Client: The target is an SMI1/KNR4 family protein from Streptomyces: MLVFGVENQGGFFWSLLWSLDGPEADPTVWFREFDEEPIAEQEPLSGFLIQFSLFEASMSADYVALPRRLTAAQAARLTEALHLVPLRPFWPWAPTHFYVAPGLVVHVSSEDGEEFDVWAGASHRSALAPLADLPVDWIRFDG

The starting minibinder is: GRYYLRFSLGSRSLPIPLDTDDEEEAEEKLEEFKEDIDEIVESQAENEDYSEALEATKELGISISSDNITLEKEN

Computed backbone of the complex, before any changes:
Amino acid sequence: MLVFGVENQGGFFWSLLWSLDGPEADPTVWFREFDEEPIAEQEPLSGFLIQFSLFEASMSADYVALPRRLTAAQAARLTEALHLVPLRPFWPWAPTHFYVAPGLVVHVSSEDGEEFDVWAGASHRSALAPLADLPVDWIRFDG
Amino acid sequence: GRYYLRFSLGSRSLPIPLDTDDEEEAEEKLEEFKEDIDEIVESQAENEDYSEALEATKELGISISSDNITLEKEN
Repeated sequence: MLVFGVENQGGFFWSLLWSLDGPEADPTVWFREFDEEPIAEQEPLSGFLIQFSLFEASMSADYVALPRRLTAAQAARLTEALHLVPLRPFWPWAPTHFYVAPGLVVHVSSEDGEEFDVWAGASHRSALAPLADLPVDWIRFDG
Repeated sequence: GRYYLRFSLGSRSLPIPLDTDDEEEAEEKLEEFKEDIDEIVESQAENEDYSEALEATKELGISISSDNITLEKEN
């Protein structure tokens, strides 16, 4: 089993159970928090790979937009002009959805449905333009 | 040690244990997994629902390919 992720200090990891004898081409991906029983991700490997690619792309991007936690209304306003990626939620205990626009990946997560954490990563500064006039408290805005 | 695959995505990777210390068996599993990944990638590319997501990740320098999978041995 594998450990990797943004909080790669032994807190959690993803793992794959794959069998030579298995007929399943699209196996379940398992999330494990330190010393806890594993929890299945909602997407199988095919959807998970898209989710993880989006996550890595946004987190490693050269240009970042990061607000303080948002209300539901602010999160809705932020994602209004973006394309929702039609996948089930990523990350079992902090359900995360991905939104995209040209050169831009945004992930939005909430543990309680009331406060939202957002991270936006972009390939160039002008890709952040859809976010530029939002009434949010920016910790960082590279646009 | 035992063999595993390393599936690299940007700065992170997903190792997949193969539960074998036999190199020939491990190489067969590697080839089978690469074929499974090639089929997944082809299916994703044909699905219009994901076209914007795949283009955005590519623009940010992240892509899924069976070329990103290597065979490794545990110490």

Consultant: All structures and outcomes here are computed predictions, and none has experimental confirmation.

Client: Should the binder mutant p.Ser11Leu be considered a downgrade from the starting design, our first reference?

Consultant: No, essentially a lateral move in the prediction. This loop residue loses its side-chain hydrogen bond to target Glu56 but keeps the backbone one, so the hydroxyl appears dispensable. The reference changes only when a mutant improves on it.

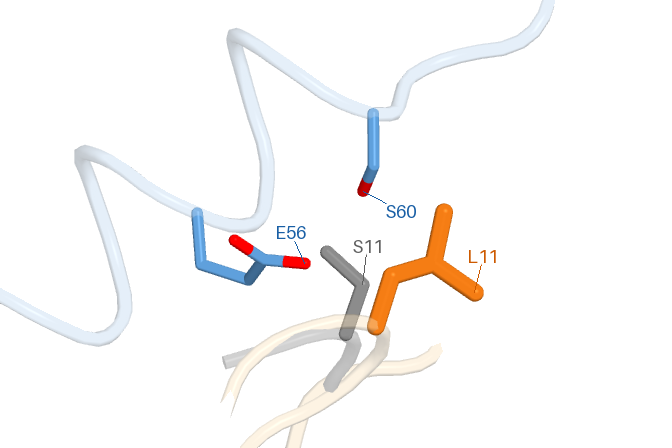
The p.Ser11Leu site, with the old side chain gray, the new one orange, and target Glu56 and Ser60 blue. The close-ups each come from a single predicted structure, whose polar contacts are dashed; the text follows the consensus of the predictions, so the two can differ.

Client: Would p.Glu32Phe with p.Tyr50Leu help or hurt the interaction?

Consultant: Hurt, as modelled. Binder position 32, in the first helix, still meets target Trp18, and loop position 50 still meets target Ile50, Pro86 and Leu87. Leucine may fill that nonpolar patch less well than tyrosine, but the contacts don't explain the drop.

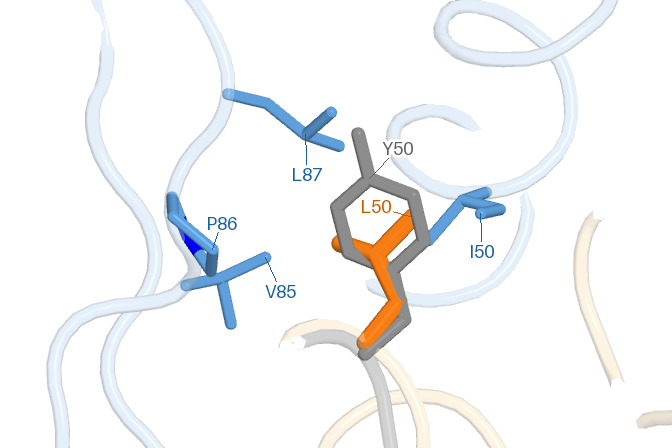
The p.Tyr50Leu site, with target Ile50, Val85, Pro86 and Leu87.

Client: What is your verdict on p.Arg12His: a help, a hindrance, or neither?

Consultant: Neither, really, for predicted binding. In the binder's second strand, histidine lies against target Phe52 and Glu56 as arginine does, with a hydrogen bond replacing the salt bridge to Glu56. A full positive charge seems unnecessary.

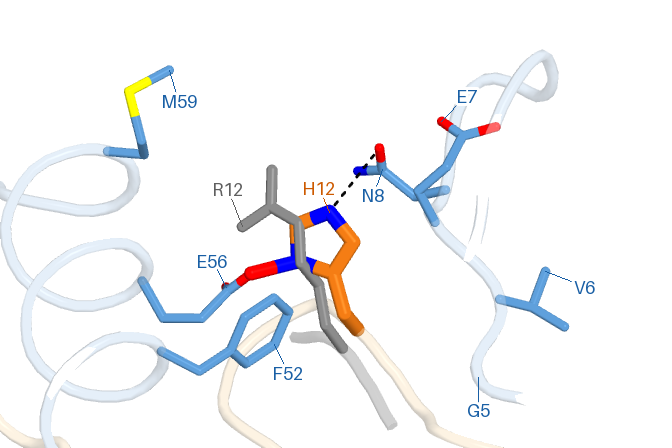
The p.Arg12His site, with target residues including Phe52 and Glu56.

Client: Is it true that p.Asp36Ala would leave binding unaffected?

Consultant: Yes, computed binding is essentially unaffected. This first-helix aspartate only grazes target Trp18, and alanine makes no lasting contact, so there is probably little to lose.

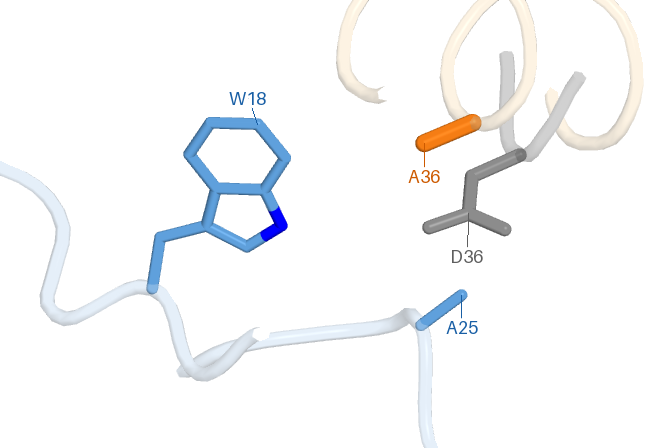
The p.Asp36Ala site, with target Trp18 and Ala25.

Client: Tell me what p.Glu52Gln does to affinity.

Consultant: It leaves predicted affinity about unchanged. From the binder's second helix, either side chain rests against target His83, suggesting that this contact doesn't need a negative charge.

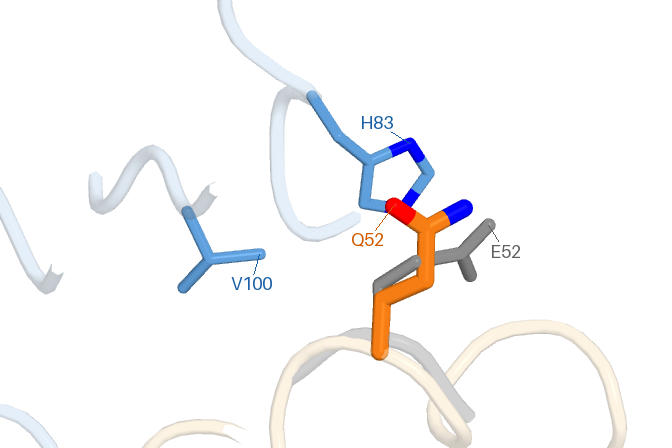
The p.Glu52Gln site, with target His83 and Val100.

Client: Give a verdict on p.Ala53Leu: tighter, looser, or the same binding?

Consultant: Far looser, by prediction. This second-helix alanine tucks against target Leu54 and Val85. With leucine, the binder cannot be placed reliably, so its new contacts are unknown. Most likely a space suited to a methyl group cannot take the extra bulk.

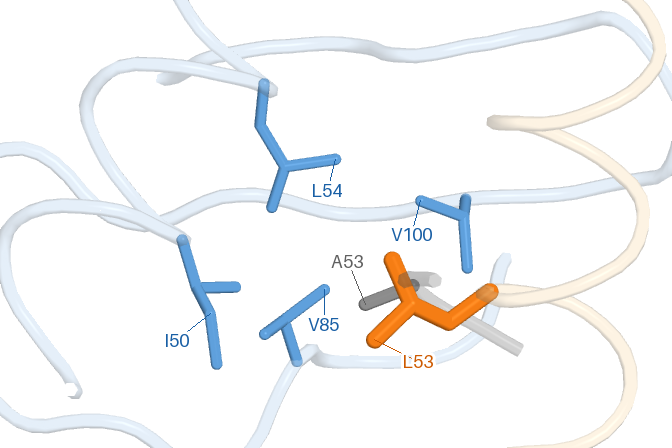
The p.Ala53Leu site, with target Ile50, Leu54, Val85 and Val100.

Client: Is p.Arg12Val with p.Thr57Leu a downgrade from the reference?

Consultant: No, it is modelled as a sideways step. Binder Val12 still touches target Phe52 and Glu56, without the salt bridge, and second-helix Leu57 keeps threonine's contacts with target Ser53 and Leu54. Elsewhere, added packing against target Ile50 may offset losses such as binder Ser11's backbone hydrogen bond.

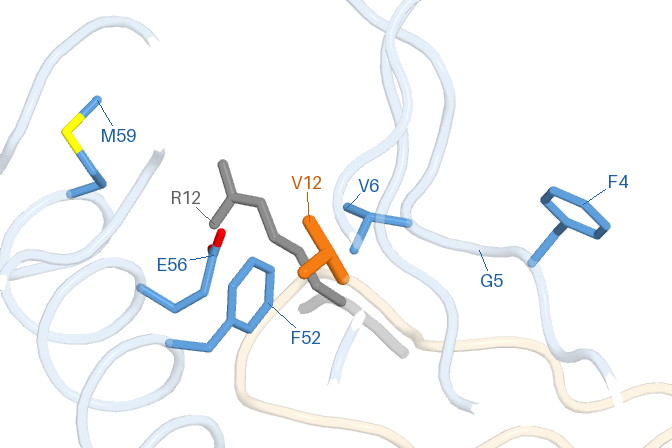
The p.Arg12Val site, with target residues including Phe52 and Glu56.

Client: Would p.Glu59Ile help or hurt?

Consultant: Neither, really, in the prediction. This second-helix residue stays against target Gly103 but gives up its hydrogen bond to that backbone. The bond may be worth little because water can satisfy the same groups.

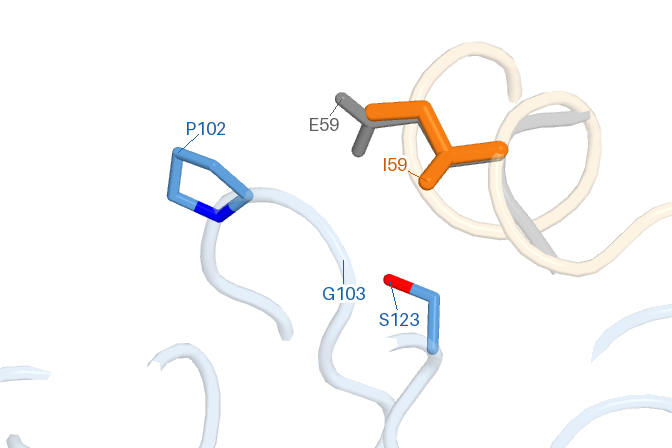
The p.Glu59Ile site, with target Pro102, Gly103 and Ser123.

Client: Is p.Gln44Ala a help, a hindrance, or neither?

Consultant: Neither, as computed. The first-helix glutamine hydrogen-bonds to the backbone of target Ser46 and leans on target Ile50, whereas alanine merely brushes the latter. The long polar side chain appears optional.

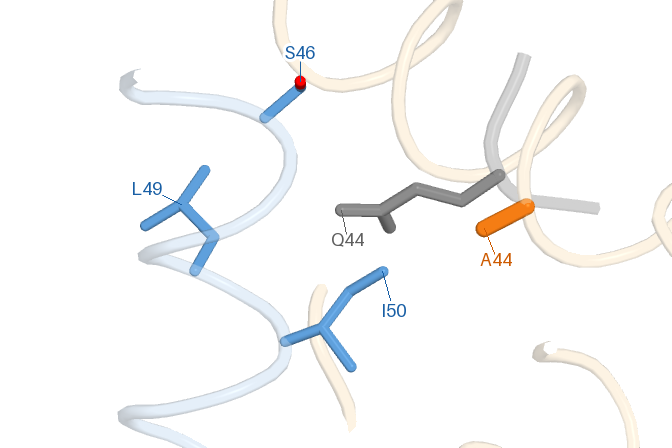
The p.Gln44Ala site, with target Ser46, Leu49 and Ile50.

Client: Is it true that p.Ser11Asn would leave binding unaffected?

Consultant: Yes, expected binding is essentially the same. Like leucine, asparagine keeps only the backbone hydrogen bond to target Glu56, which requires no particular side chain.

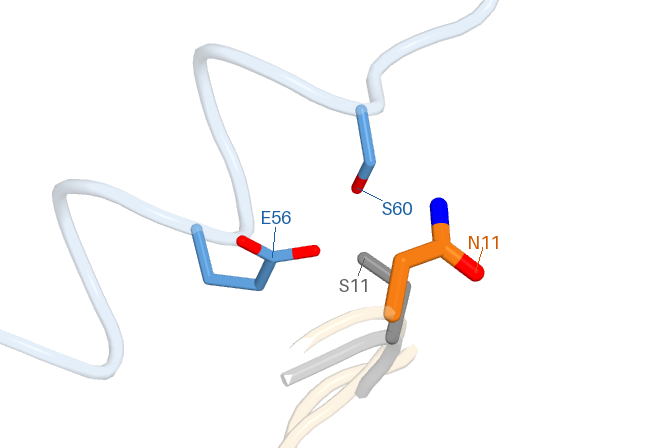
The p.Ser11Asn site, with target Glu56 and Ser60.

Client: Tell me what p.Glu32Phe with p.Glu59Ala does to affinity.

Consultant: Modelled affinity hardly moves. Binder Phe32 reaches target Leu20 as well as Trp18, while binder Ala59 loses the hydrogen bond to target Gly103. Since phenylalanine is tolerated here, p.Tyr50Leu becomes the likelier cause of the earlier pair's drop, though it is not isolated.

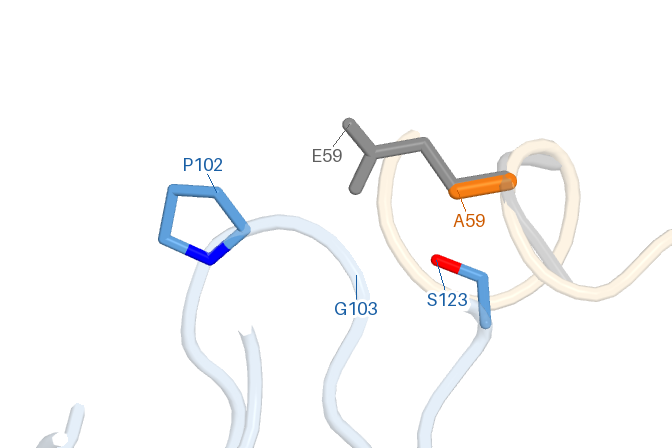
The p.Glu59Ala site, with target Pro102, Gly103 and Ser123.

Client: Give a verdict on p.Pro15Ile with p.Thr57Ser: tighter, looser, or the same?

Consultant: Tighter, by prediction, and this mutant becomes the reference. In the binder's second strand, Pro15 only skims target Phe4, whereas Ile15 meets target Phe13 and forms backbone-to-backbone hydrogen bonds with target Trp14 and Leu16. Proline has no amide hydrogen, so replacing it plausibly lets the strands pair. Binder Ser57 trades threonine's packing for a hydrogen bond to the backbone of target Ser53. Neither mutation can take sole credit.

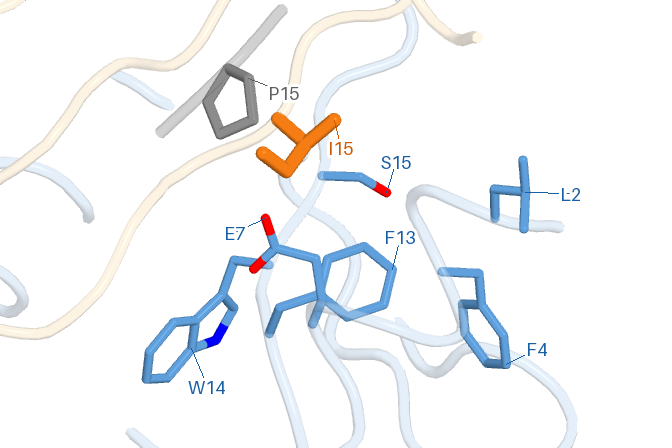
The p.Pro15Ile site, with target residues including Phe4, Phe13 and Trp14.

Client: Should p.Arg12Tyr be considered a downgrade from this new reference?

Consultant: Yes, a predicted downgrade. Arginine here lies against target Phe12, Phe52 and Glu56, while tyrosine keeps only Phe52. Binder Leu14 and Ile15 also lose packing along the target strand. Since histidine and valine are tolerated in the starting design, the trouble may be a bulky ring disturbing the newly paired strand.

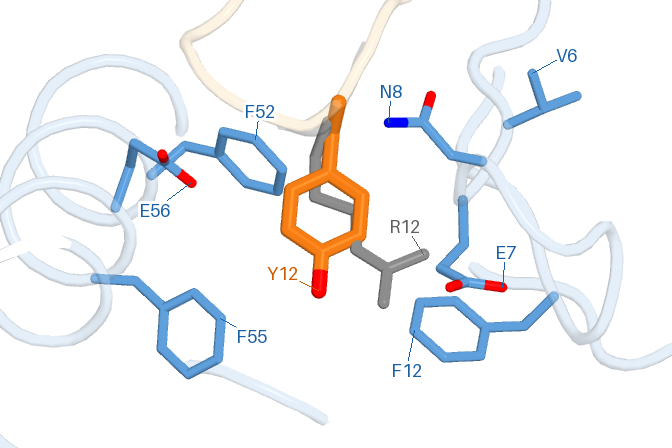
The p.Arg12Tyr site, with target residues including Phe12, Phe52 and Glu56.

Client: Would p.Leu60Tyr help or hurt the interaction?

Consultant: It is predicted to hurt. This second-helix leucine sits in a pocket that includes target Ala57, Ala61, Val105 and Ala122. Tyrosine adds hydrogen bonds to the target backbone at Gly103 and Gly121 through Ser123, but binder Ser57 loses its bond to target Ser53. The larger ring may shift the helix, costing more than the new bonds return.

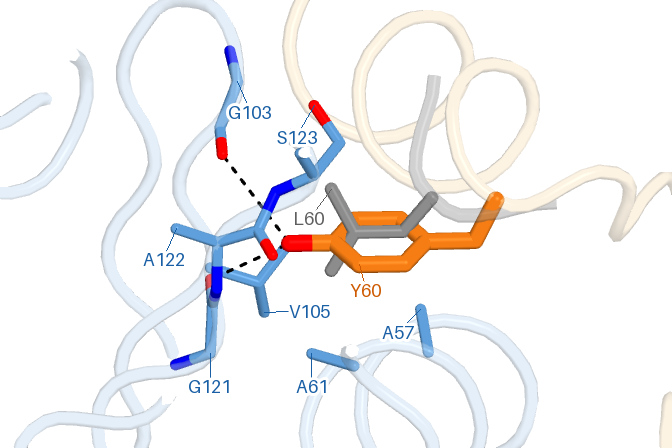
The p.Leu60Tyr site, with target residues including Ala57, Gly103, Val105 and Ala122.

Client: Your verdict on p.Glu74Ile: a help, a hindrance, or neither?

Consultant: A hindrance, as modelled. This loop glutamate near the binder's C-terminus touches target Val3, while isoleucine finds no stable partner. Binder Arg12 and Leu14 also lose packing on the target strand, though the contacts don't reveal why the effect spreads.

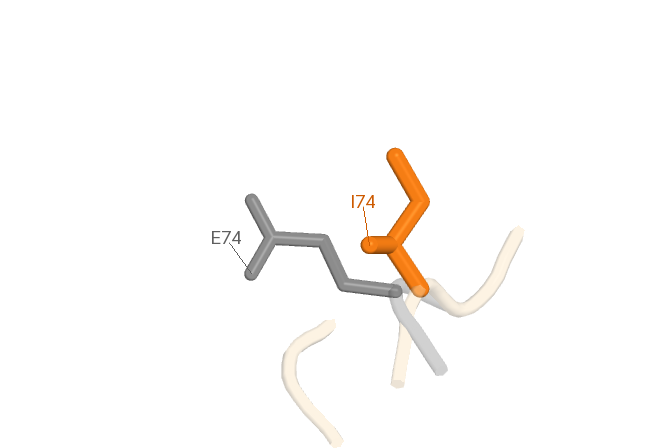
The p.Glu74Ile site, with the old binder laid onto the new pose and no target residue near enough to draw.

Client: Is it true that p.Pro17Tyr would leave binding unaffected?

Consultant: No, predicted binding rises, making this the reference. Proline, in the binder's second strand, scarcely reaches target Leu16. Tyrosine pairs its backbone with target Leu16 and Trp18 and rests against target Leu17. Binder Ser13 also gains a backbone bond with target Trp14, although the first helix loses some contacts with target Trp18. A freed amide probably extends the pairing, and the ring's own share is unclear.

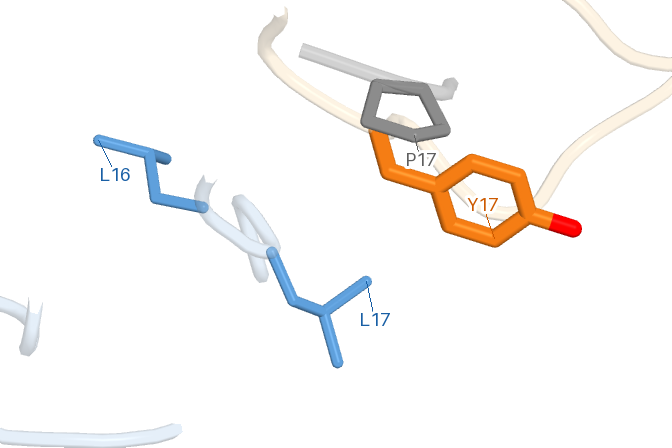
The p.Pro17Tyr site, with target Leu16 and Leu17.

Client: Which design is best overall?

Consultant: The one carrying p.Pro15Ile, p.Pro17Tyr and p.Thr57Ser, predicted to bind far better than the start, with a confidently modelled interface: GRYYLRFSLGSRSLIIYLDTDDEEEAEEKLEEFKEDIDEIVESQAENEDYSEALEASKELGISISSDNITLEKEN

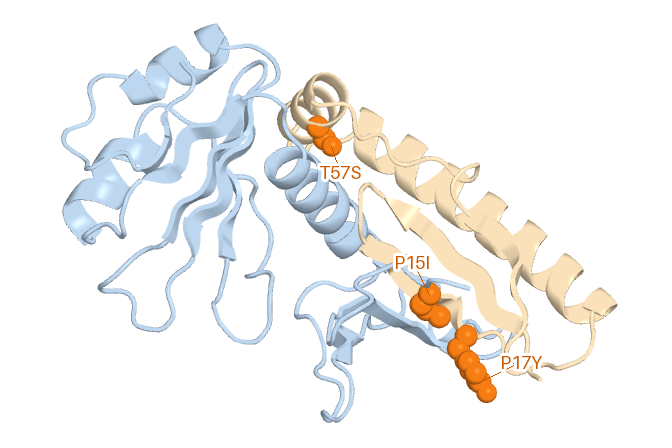
The final complex, with the target pale blue, the binder pale orange, and side chains that differ from the start as orange spheres.

Client: What does this target want from a binder?

Consultant: The predictions favor a strand whose backbone, at binder positions 13, 15 and 17, pairs with target Trp14, Leu16 and Trp18. Isoleucine at 15 and tyrosine at 17 suit it, and proline seems best avoided at both.

They also favor nonpolar side chains of fitting size in the binder: small Ala53, aliphatic Leu60 and probably aromatic Tyr50. Binder Phe7, Leu9, Phe33, Ile40, Ile62 and Ile64 cover the target helix from Leu45 to Ala57, though their importance is inferred from contacts alone. Polar side chains at binder positions 11, 36, 44, 52 and 59 look replaceable, at least in the starting design.

In the binder, the predictions argue against leucine at 53 above all, then tyrosine at 12 or 60 and isoleucine at 74. Strand pairing and fit appear to matter more here than extra side-chain hydrogen bonds.